# Refining a minibinder against a TriTu family immunity protein

The starting design is a 77-residue minibinder that lays its strands and a connecting loop across a largely β-sheet face of its target, a TriTu family immunity protein from Micromonospora. All structures and outcomes here are computed, with each effect coming from a comparison of predicted interfaces, not from measurement.

Target sequence: MSAELLKSFSYWVEEARPELVKEGFTVDVSVSPPGRPKPSIGVYLQLGERGSFLTLWESGECQLSTVDYASGSDPVESFCQVGSGDDLKRLLGLALSWSRGSPT

Starting design: MLIFIRESKDRLQAIIINDDQRVIAFLNIDKEKKKITVRRITKDPTEEEVDEIKKIIKEIAKELGIDLNESIELKIQ

Backbone model:
């Protein structure tokens, strides 16, 4: 059960938010309604022409979608199973790197 | 249903996210040509999801003064 991982995800995003906003990121956190069979937290991150949406479900499933608004190409989707906070920090780092202009 | 919009002088682009927090569509709107393209659905959408996407498109078109008799395409990757 990844309820602790959901809490950690929220915590790390909130820890990073002030510096990300200073950098110019849009940071939007969404939480699934209470009582859903598969609770989740989603984080939207955008800097300039690059956005991403990272979703973690209580099951440990994770989805990262990246969008290049400048090119108009279809979003790129990745799916994985995460088991640790280090996995989540790595995925969050990928989303941030995407917005900062890194290749993916 | 969540929508994250990037708007510029010439274009409005959006990603559409369902209540399970999955990305289901990407909209690209050319304001000068008044043309709406739905570029992608990230998995087989349910009938309800298609109806909601259509509602969003209708609302945006109304705001932008776009005639929906122009081509609207749903593309599956």
């Amino acid at each position: 059960m990844s309820a602790e991982l959901l809490k950690s995800f929220s915590y790390w995003v909130e820890e990073a938010r002030p510096e990300l906003v200073k950098e110019g990121f849009t940071v939007d956190v969404s939480v699934s309604p209470p009582g859903r069979p598969k609770p989740s937290i989603g984080v939207y991150l955008q800097l300039g022409e690059r956005g991403s949406f990272l979703t973690l479900w209580e099951s440990g499933e994770c989805q990262l979608s990246t969008v290049d608004y400048a090119s108009g190409s279809d979003p790129v989707e990745s799916f994985c199973q995460v088991g640790s906070g280090d996995d989540l920090k790595r995925l969050l780092g990928l989303a941030l790197s995407w917005s900062r202009g890194s290749p993916t | 249903m969540l929508i994250f919009i990037r708007e510029s002088k010439d274009r409005l682009q959006a990603i559409i996210i369902n209540d399970d927090q999955r990305v289901i569509a990407f909209l690209n709107i050319d304001k000068e040509k008044k043309k709406i393209t739905v570029r992608r659905i990230t998995k087989d959408p349910t009938e309800e999801e298609v109806d909601e996407i259509k509602k969003i498109i209708k609302e945006i078109a109304k705001e932008l003064g776009i005639d929906l008799n122009e081509s609207i395409e749903l593309k599956i990757q």

Binder F4, I15, I17 and V23 cover a nonpolar patch that includes target Y44, F53 and V67, while binder F26 reaches toward target P75. In the connecting loop, binder D20 forms a salt bridge with target R36. Each candidate carries edits to the binder and is compared with the parent sequence, the best design up to that point.

## The target's sheet and the binder's 19–23 loop

The first candidate is F4M + Q77D. F4, on the binder's first strand, rests against target D28, Y44 and F53, and the terminal Q77 hydrogen-bonds to target D74. Once these edits are introduced, the design is predicted to become a weaker binder. M4 reaches only Y44, and D77 has no lasting partner, although binder D19 gains a salt bridge to target R36. Losing either the broad ring or the hydrogen bond could be responsible.

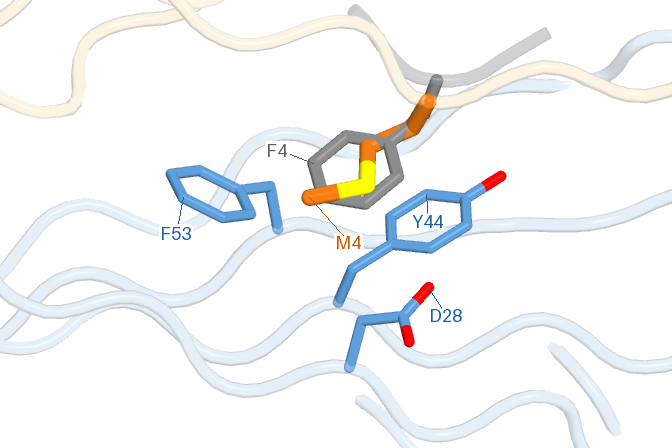
F4M beside target D28, Y44 and F53, with the old side chain gray, the new one orange and the target's residues blue. Only one of the repeated predictions is pictured each time, with dashes for its possible hydrogen bonds; the text goes by what most predictions agree on, which may be fewer bonds.

Next comes I15D + D20H. I15, on the second strand, touches target Y44 and V67. D20 pairs with target R36 and makes a backbone hydrogen bond to target W57. With these edits, the modelled binder appears to bind far less tightly. It has no reliable placement, so there are no new contacts to read. Burying a carboxylate in a nonpolar patch and removing a salt bridge are both plausible costs.

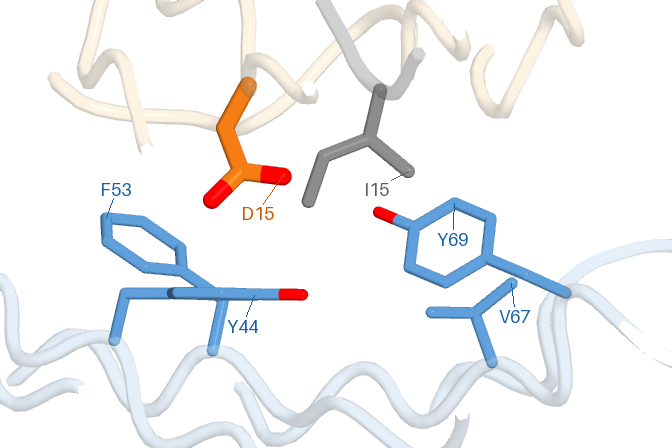
I15D among target Y44, F53, V67 and Y69.

V23Y + F26V changes a loop valine that contacts target F53 and S65, and a third-strand ring that lies against target V67, Y69, G72 and P75. Scoring the pair suggests much poorer predicted binding. Again the position of the binder is uncertain. Tyrosine may crowd the space at 23, or valine may fall short at 26.

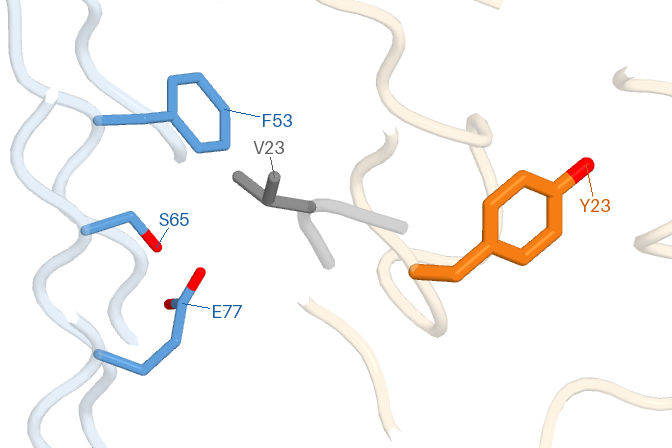
V23Y laid onto the earlier design's pose, near target F53, S65 and E77.

Q21L replaces a loop glutamine that hydrogen-bonds to target S30 and S40 and touches target F53. If Q21L is tested, it is expected to come out ahead of the parent sequence. Leucine keeps the backbone hydrogen bond to target T55 and nestles against target S30, V31, S32, S40 and I41. Binder D20 gains a backbone hydrogen bond to S40, while binder F26 loses touch with target Y69. A buried amide must give up its water to make its hydrogen bonds, so a well-fitting nonpolar group may offer more here. Q21L is carried forward.

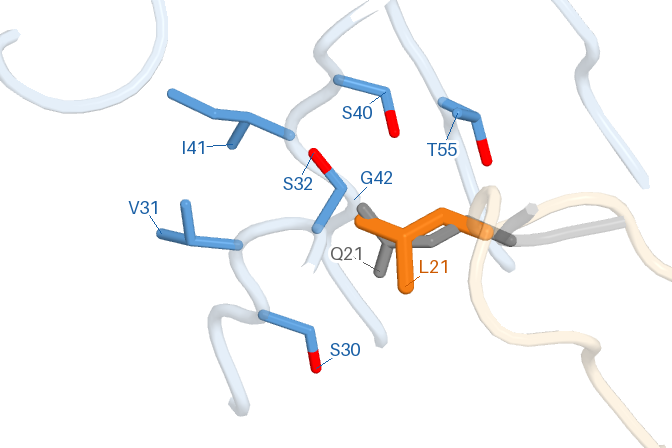
Q21L with target S30, V31, S32, S40, I41 and T55.

L21V + R22N + I41L revisits that leucine. It also changes R22, which lies on target W57 near the like-charged target K38, and the binder's own I41, a loop residue touching target E77. Binding of this variant is predicted to be weaker than that of the parent sequence. V21 gives up target I41 while touching F53 and T55, N22 stays on W57, and L41 adds target P75. Binder D19 loses target P33, and binder D20 its backbone bond to W57. The loop may be seated less well, though no single edit can be blamed.

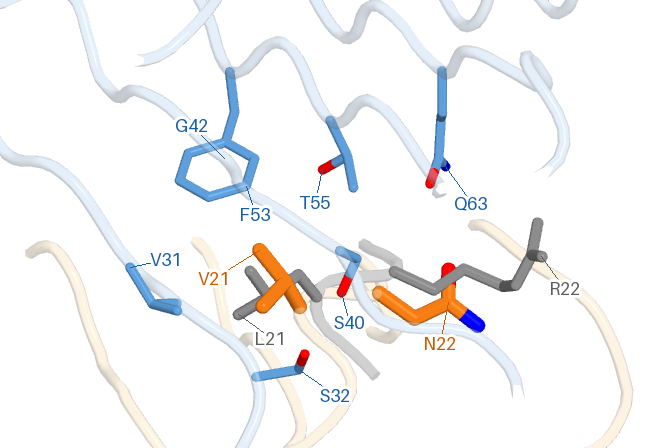
L21V and R22N near target V31, S32, S40, F53, T55 and Q63.

In I15D + L21I, the edited residues are I15, now touching only target V67, and L21 in its niche by target S30 and S40. Once both edits are in, the computed binder becomes far weaker and cannot be placed with confidence. Both candidates containing I15D behave this way, which casts suspicion on the buried charge, but the effect of isoleucine at 21 remains unknown.

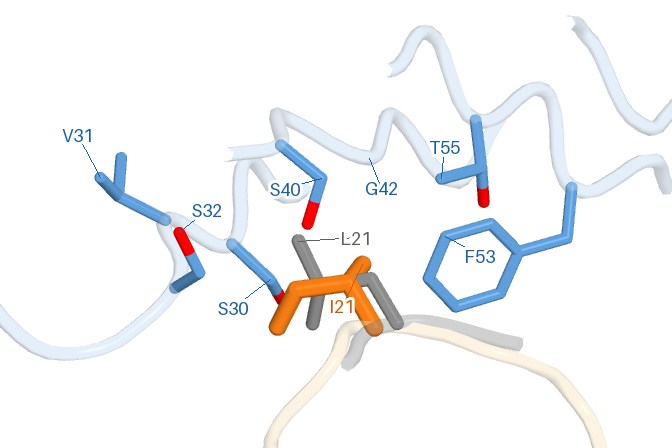
L21I amid target S30, V31, S32, S40, F53 and T55.

## Around target V67, Y69 and P75

F26Q alters a ring that, in the parent sequence, spans target V67 and P75. With F26Q, the binder is predicted to hold the target less tightly. Glutamine retains P75 but not V67, and new contacts from binder I15 to target Y44 and binder L21 to target F53 do not make up for it. This lone edit suggests that position 26 needs enough nonpolar surface to bridge the valine and the proline.

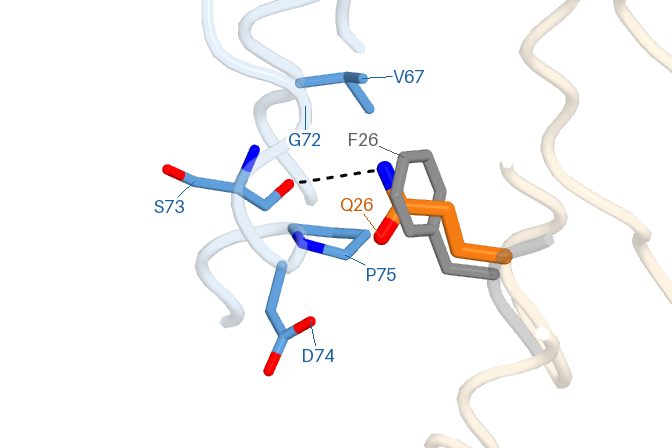
F26Q beside target V67, G72, S73, D74 and P75.

R6L + I41L removes a first-strand arginine that forms a salt bridge with target E49 and leans on target Y69, and changes the isoleucine next to target E77. Scoring these edits predicts essentially unchanged binding. L6 touches both E49 and Y69, L41 shifts to target P75, and binder R11 takes over the salt bridge with E49. That substitute pairing may cushion the loss, or the original bridge may be worth little.

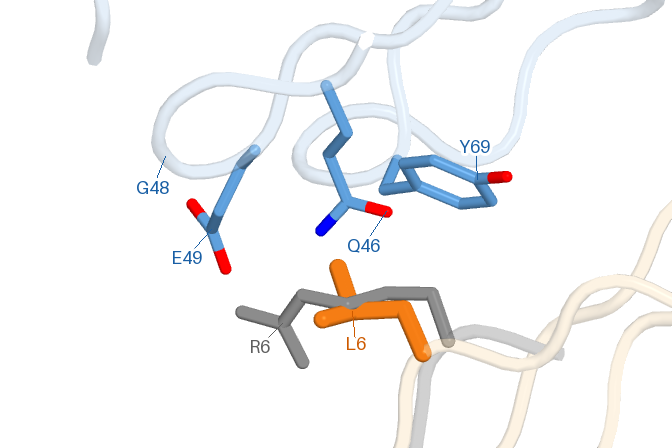
R6L near target Q46, G48, E49 and Y69.

I15V + R39E shortens the side chain on target V67 and reverses the charge of a fourth-strand arginine paired with target D74. If this candidate is tested, the prediction is that it will fall behind the parent sequence. V15 touches target Y69 instead of V67, and E39 puts a negative charge close to D74. Poorer filling and repulsion may both contribute.

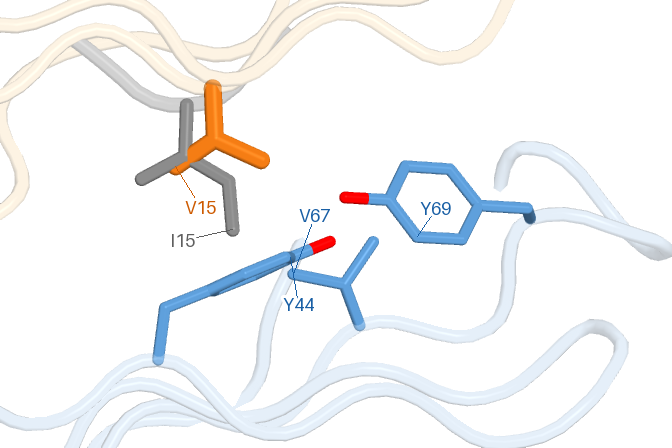
I15V with target Y44, V67 and Y69.

## The binder's first strand and the edges of the interface

F4Y + I15L concerns the ring over target D28, Y44 and F53 and the isoleucine on target V67. For this variant, modelled binding is stronger than that of the parent sequence. Y4 preserves the ring's contacts and adds a hydrogen bond to D28, while L15 stays on V67. A hydroxyl suits a site where an aromatic patch borders a carboxylate, but leucine's different shape could also help. Both edits are carried forward.

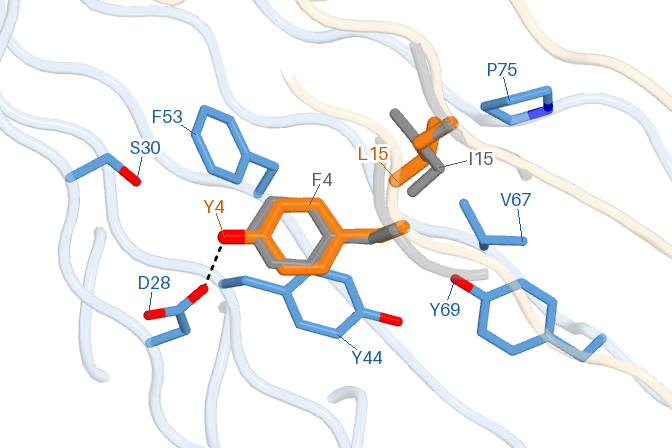
F4Y and I15L with target D28, Y44, F53, V67 and Y69.

I41M changes the binder residue that now sits against target P75 and E77. Once I41M is introduced, the design is predicted to be neither a tighter nor a weaker binder. Methionine touches the same residues, so this spot seems to tolerate different nonpolar shapes. The parent sequence keeps isoleucine.

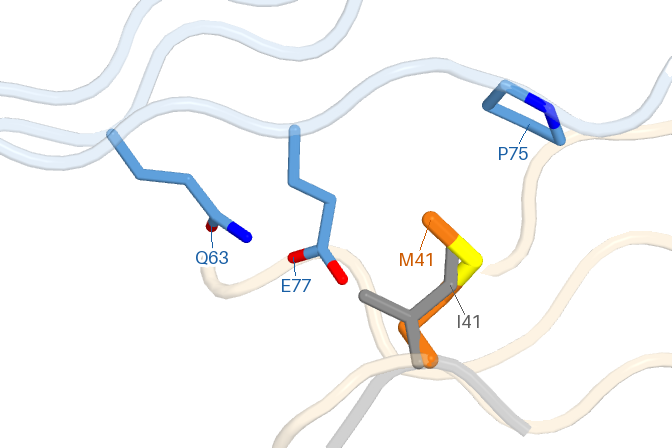
I41M near target Q63, P75 and E77.

R6T again removes the arginine that pairs with target E49 and rests on target Y69. With R6T, the binder is expected to bind about as tightly as before. Threonine keeps the Y69 contact and hydrogen-bonds to target Q46. The salt bridge therefore looks replaceable, perhaps because water competes for both charges. The edit is not adopted.

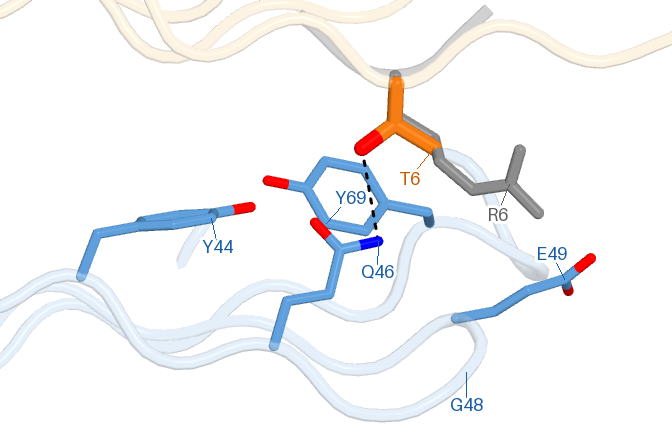
R6T among target Y44, Q46, G48, E49 and Y69.

R6E + L21F + F26Q edits the arginine at target E49, the leucine by target S30 and S40, and the ring on target V67 and P75. Scoring the combination points to poorer predicted binding. E6 hydrogen-bonds to target Q46 but lies near the like-charged E49. Q26 bonds to the backbone of target S73 and again misses V67. F21 spreads onto target G42 and F53, while binder D20 and V23 lose backbone bonds to target S40 and Q63, respectively. The larger ring may displace the loop, although F26Q was already unfavorable alone and could account for the decline.

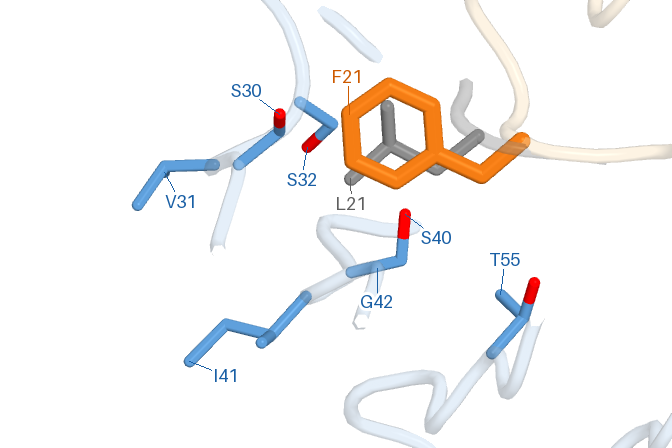
L21F with target S30, V31, S32, S40, I41, G42 and T55.

In R11K + F26L + K75A, the original R11 hydrogen-bonds to the backbone of target Y69 and A70, F26 covers target V67 and P75, and K75 has no consistent partner. If tested, this candidate is predicted to come out level with the parent sequence, which stays in place. K11 keeps only the Y69 bond, A75 remains free, and L26 contacts target V67, Y69, G72 and P75. Amid small gains and losses elsewhere, the result suggests that a sufficiently long aliphatic side chain can stand in for the ring.

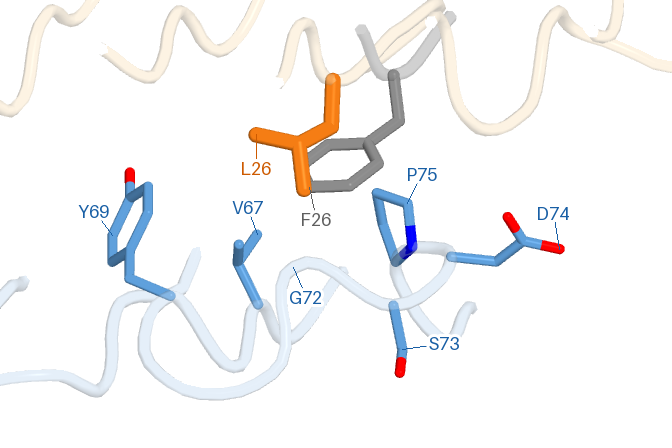
F26L against target V67, Y69, G72 and P75.

L2A + R39I trims a leucine that only grazes target S30 and removes the arginine paired with target D74. The computed binding of this variant is on par with that of the parent sequence, and it is set aside. A2 makes no stable contact, I39 still touches D74, and binder K75 picks up the salt bridge. Position 39 apparently need not be positive, at least when another residue can supply the charge.

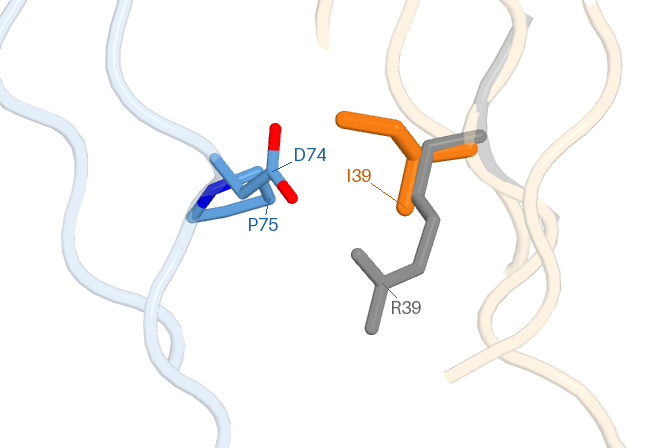
R39I beside target D74 and P75.

R6Y + D67K + I76L changes the arginine at target E49 and Y69, along with two loop residues that have no regular contact with the target. Once these edits are introduced, the design is predicted to become a tighter binder. Y6 lies against both E49 and Y69 and hydrogen-bonds to E49, while K67 and L76 remain out of contact. Binder L15 gains target P75, and binder F26 gains target D74. Tyrosine's combination of ring and hydroxyl is a plausible cause, but indirect effects of the other edits cannot be excluded. All three are kept.

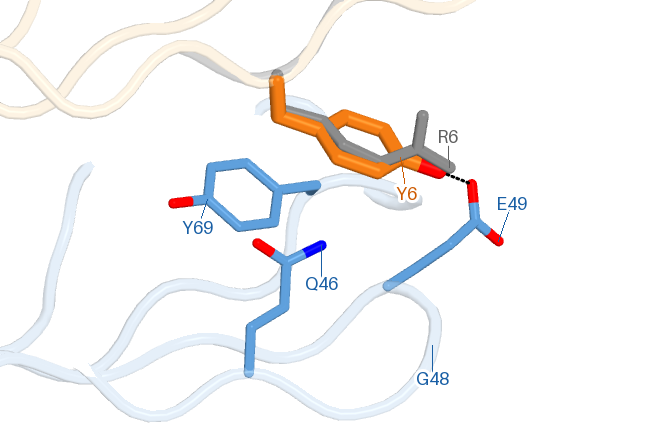
R6Y near target Q46, G48, E49 and Y69.

## What the target wants from a binder

The best design carries F4Y + R6Y + I15L + Q21L + D67K + I76L. It has a confidently modelled interface and is predicted to bind far better than the starting design.

Final design: MLIYIYESKDRLQALIINDDLRVIAFLNIDKEKKKITVRRITKDPTEEEVDEIKKIIKEIAKELGIKLNESIELKLQ

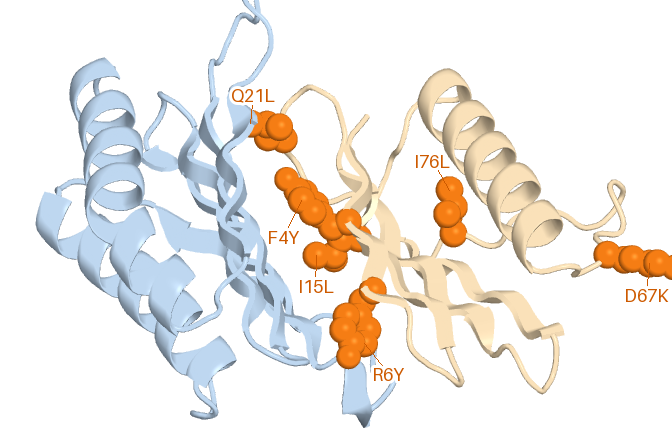
The whole final complex, with the target pale blue, the binder pale orange and the side chains that differ from the start as orange spheres.

The predictions favor a nonpolar core: leucine at binder position 15 on target V67, and phenylalanine or leucine at 26 bridging target V67 and P75. Binder I17 and V23 cover target F53, though neither is edited in isolation. Leucine at 21, in the niche by target S30 and S40, is the one gain traceable to a single edit. Around it, the loop makes backbone hydrogen bonds to the target, and binder D20 pairs with target R36.

Where the target's aromatic residues border its acidic ones, the predictions favor tyrosine at binder positions 4 and 6, reaching target D28 and E49, although each arrives with other edits. Positions 6, 39 and 41 accept some variety, and the salt bridges from 6 and 39 appear replaceable.

The predictions argue against glutamine at 26 and, on evidence from combined edits, against aspartate at 15, glutamate facing target E49 or D74, and valine at 15, 21 or 26. Enlarging 21 or 23 to an aromatic ring finds no support either.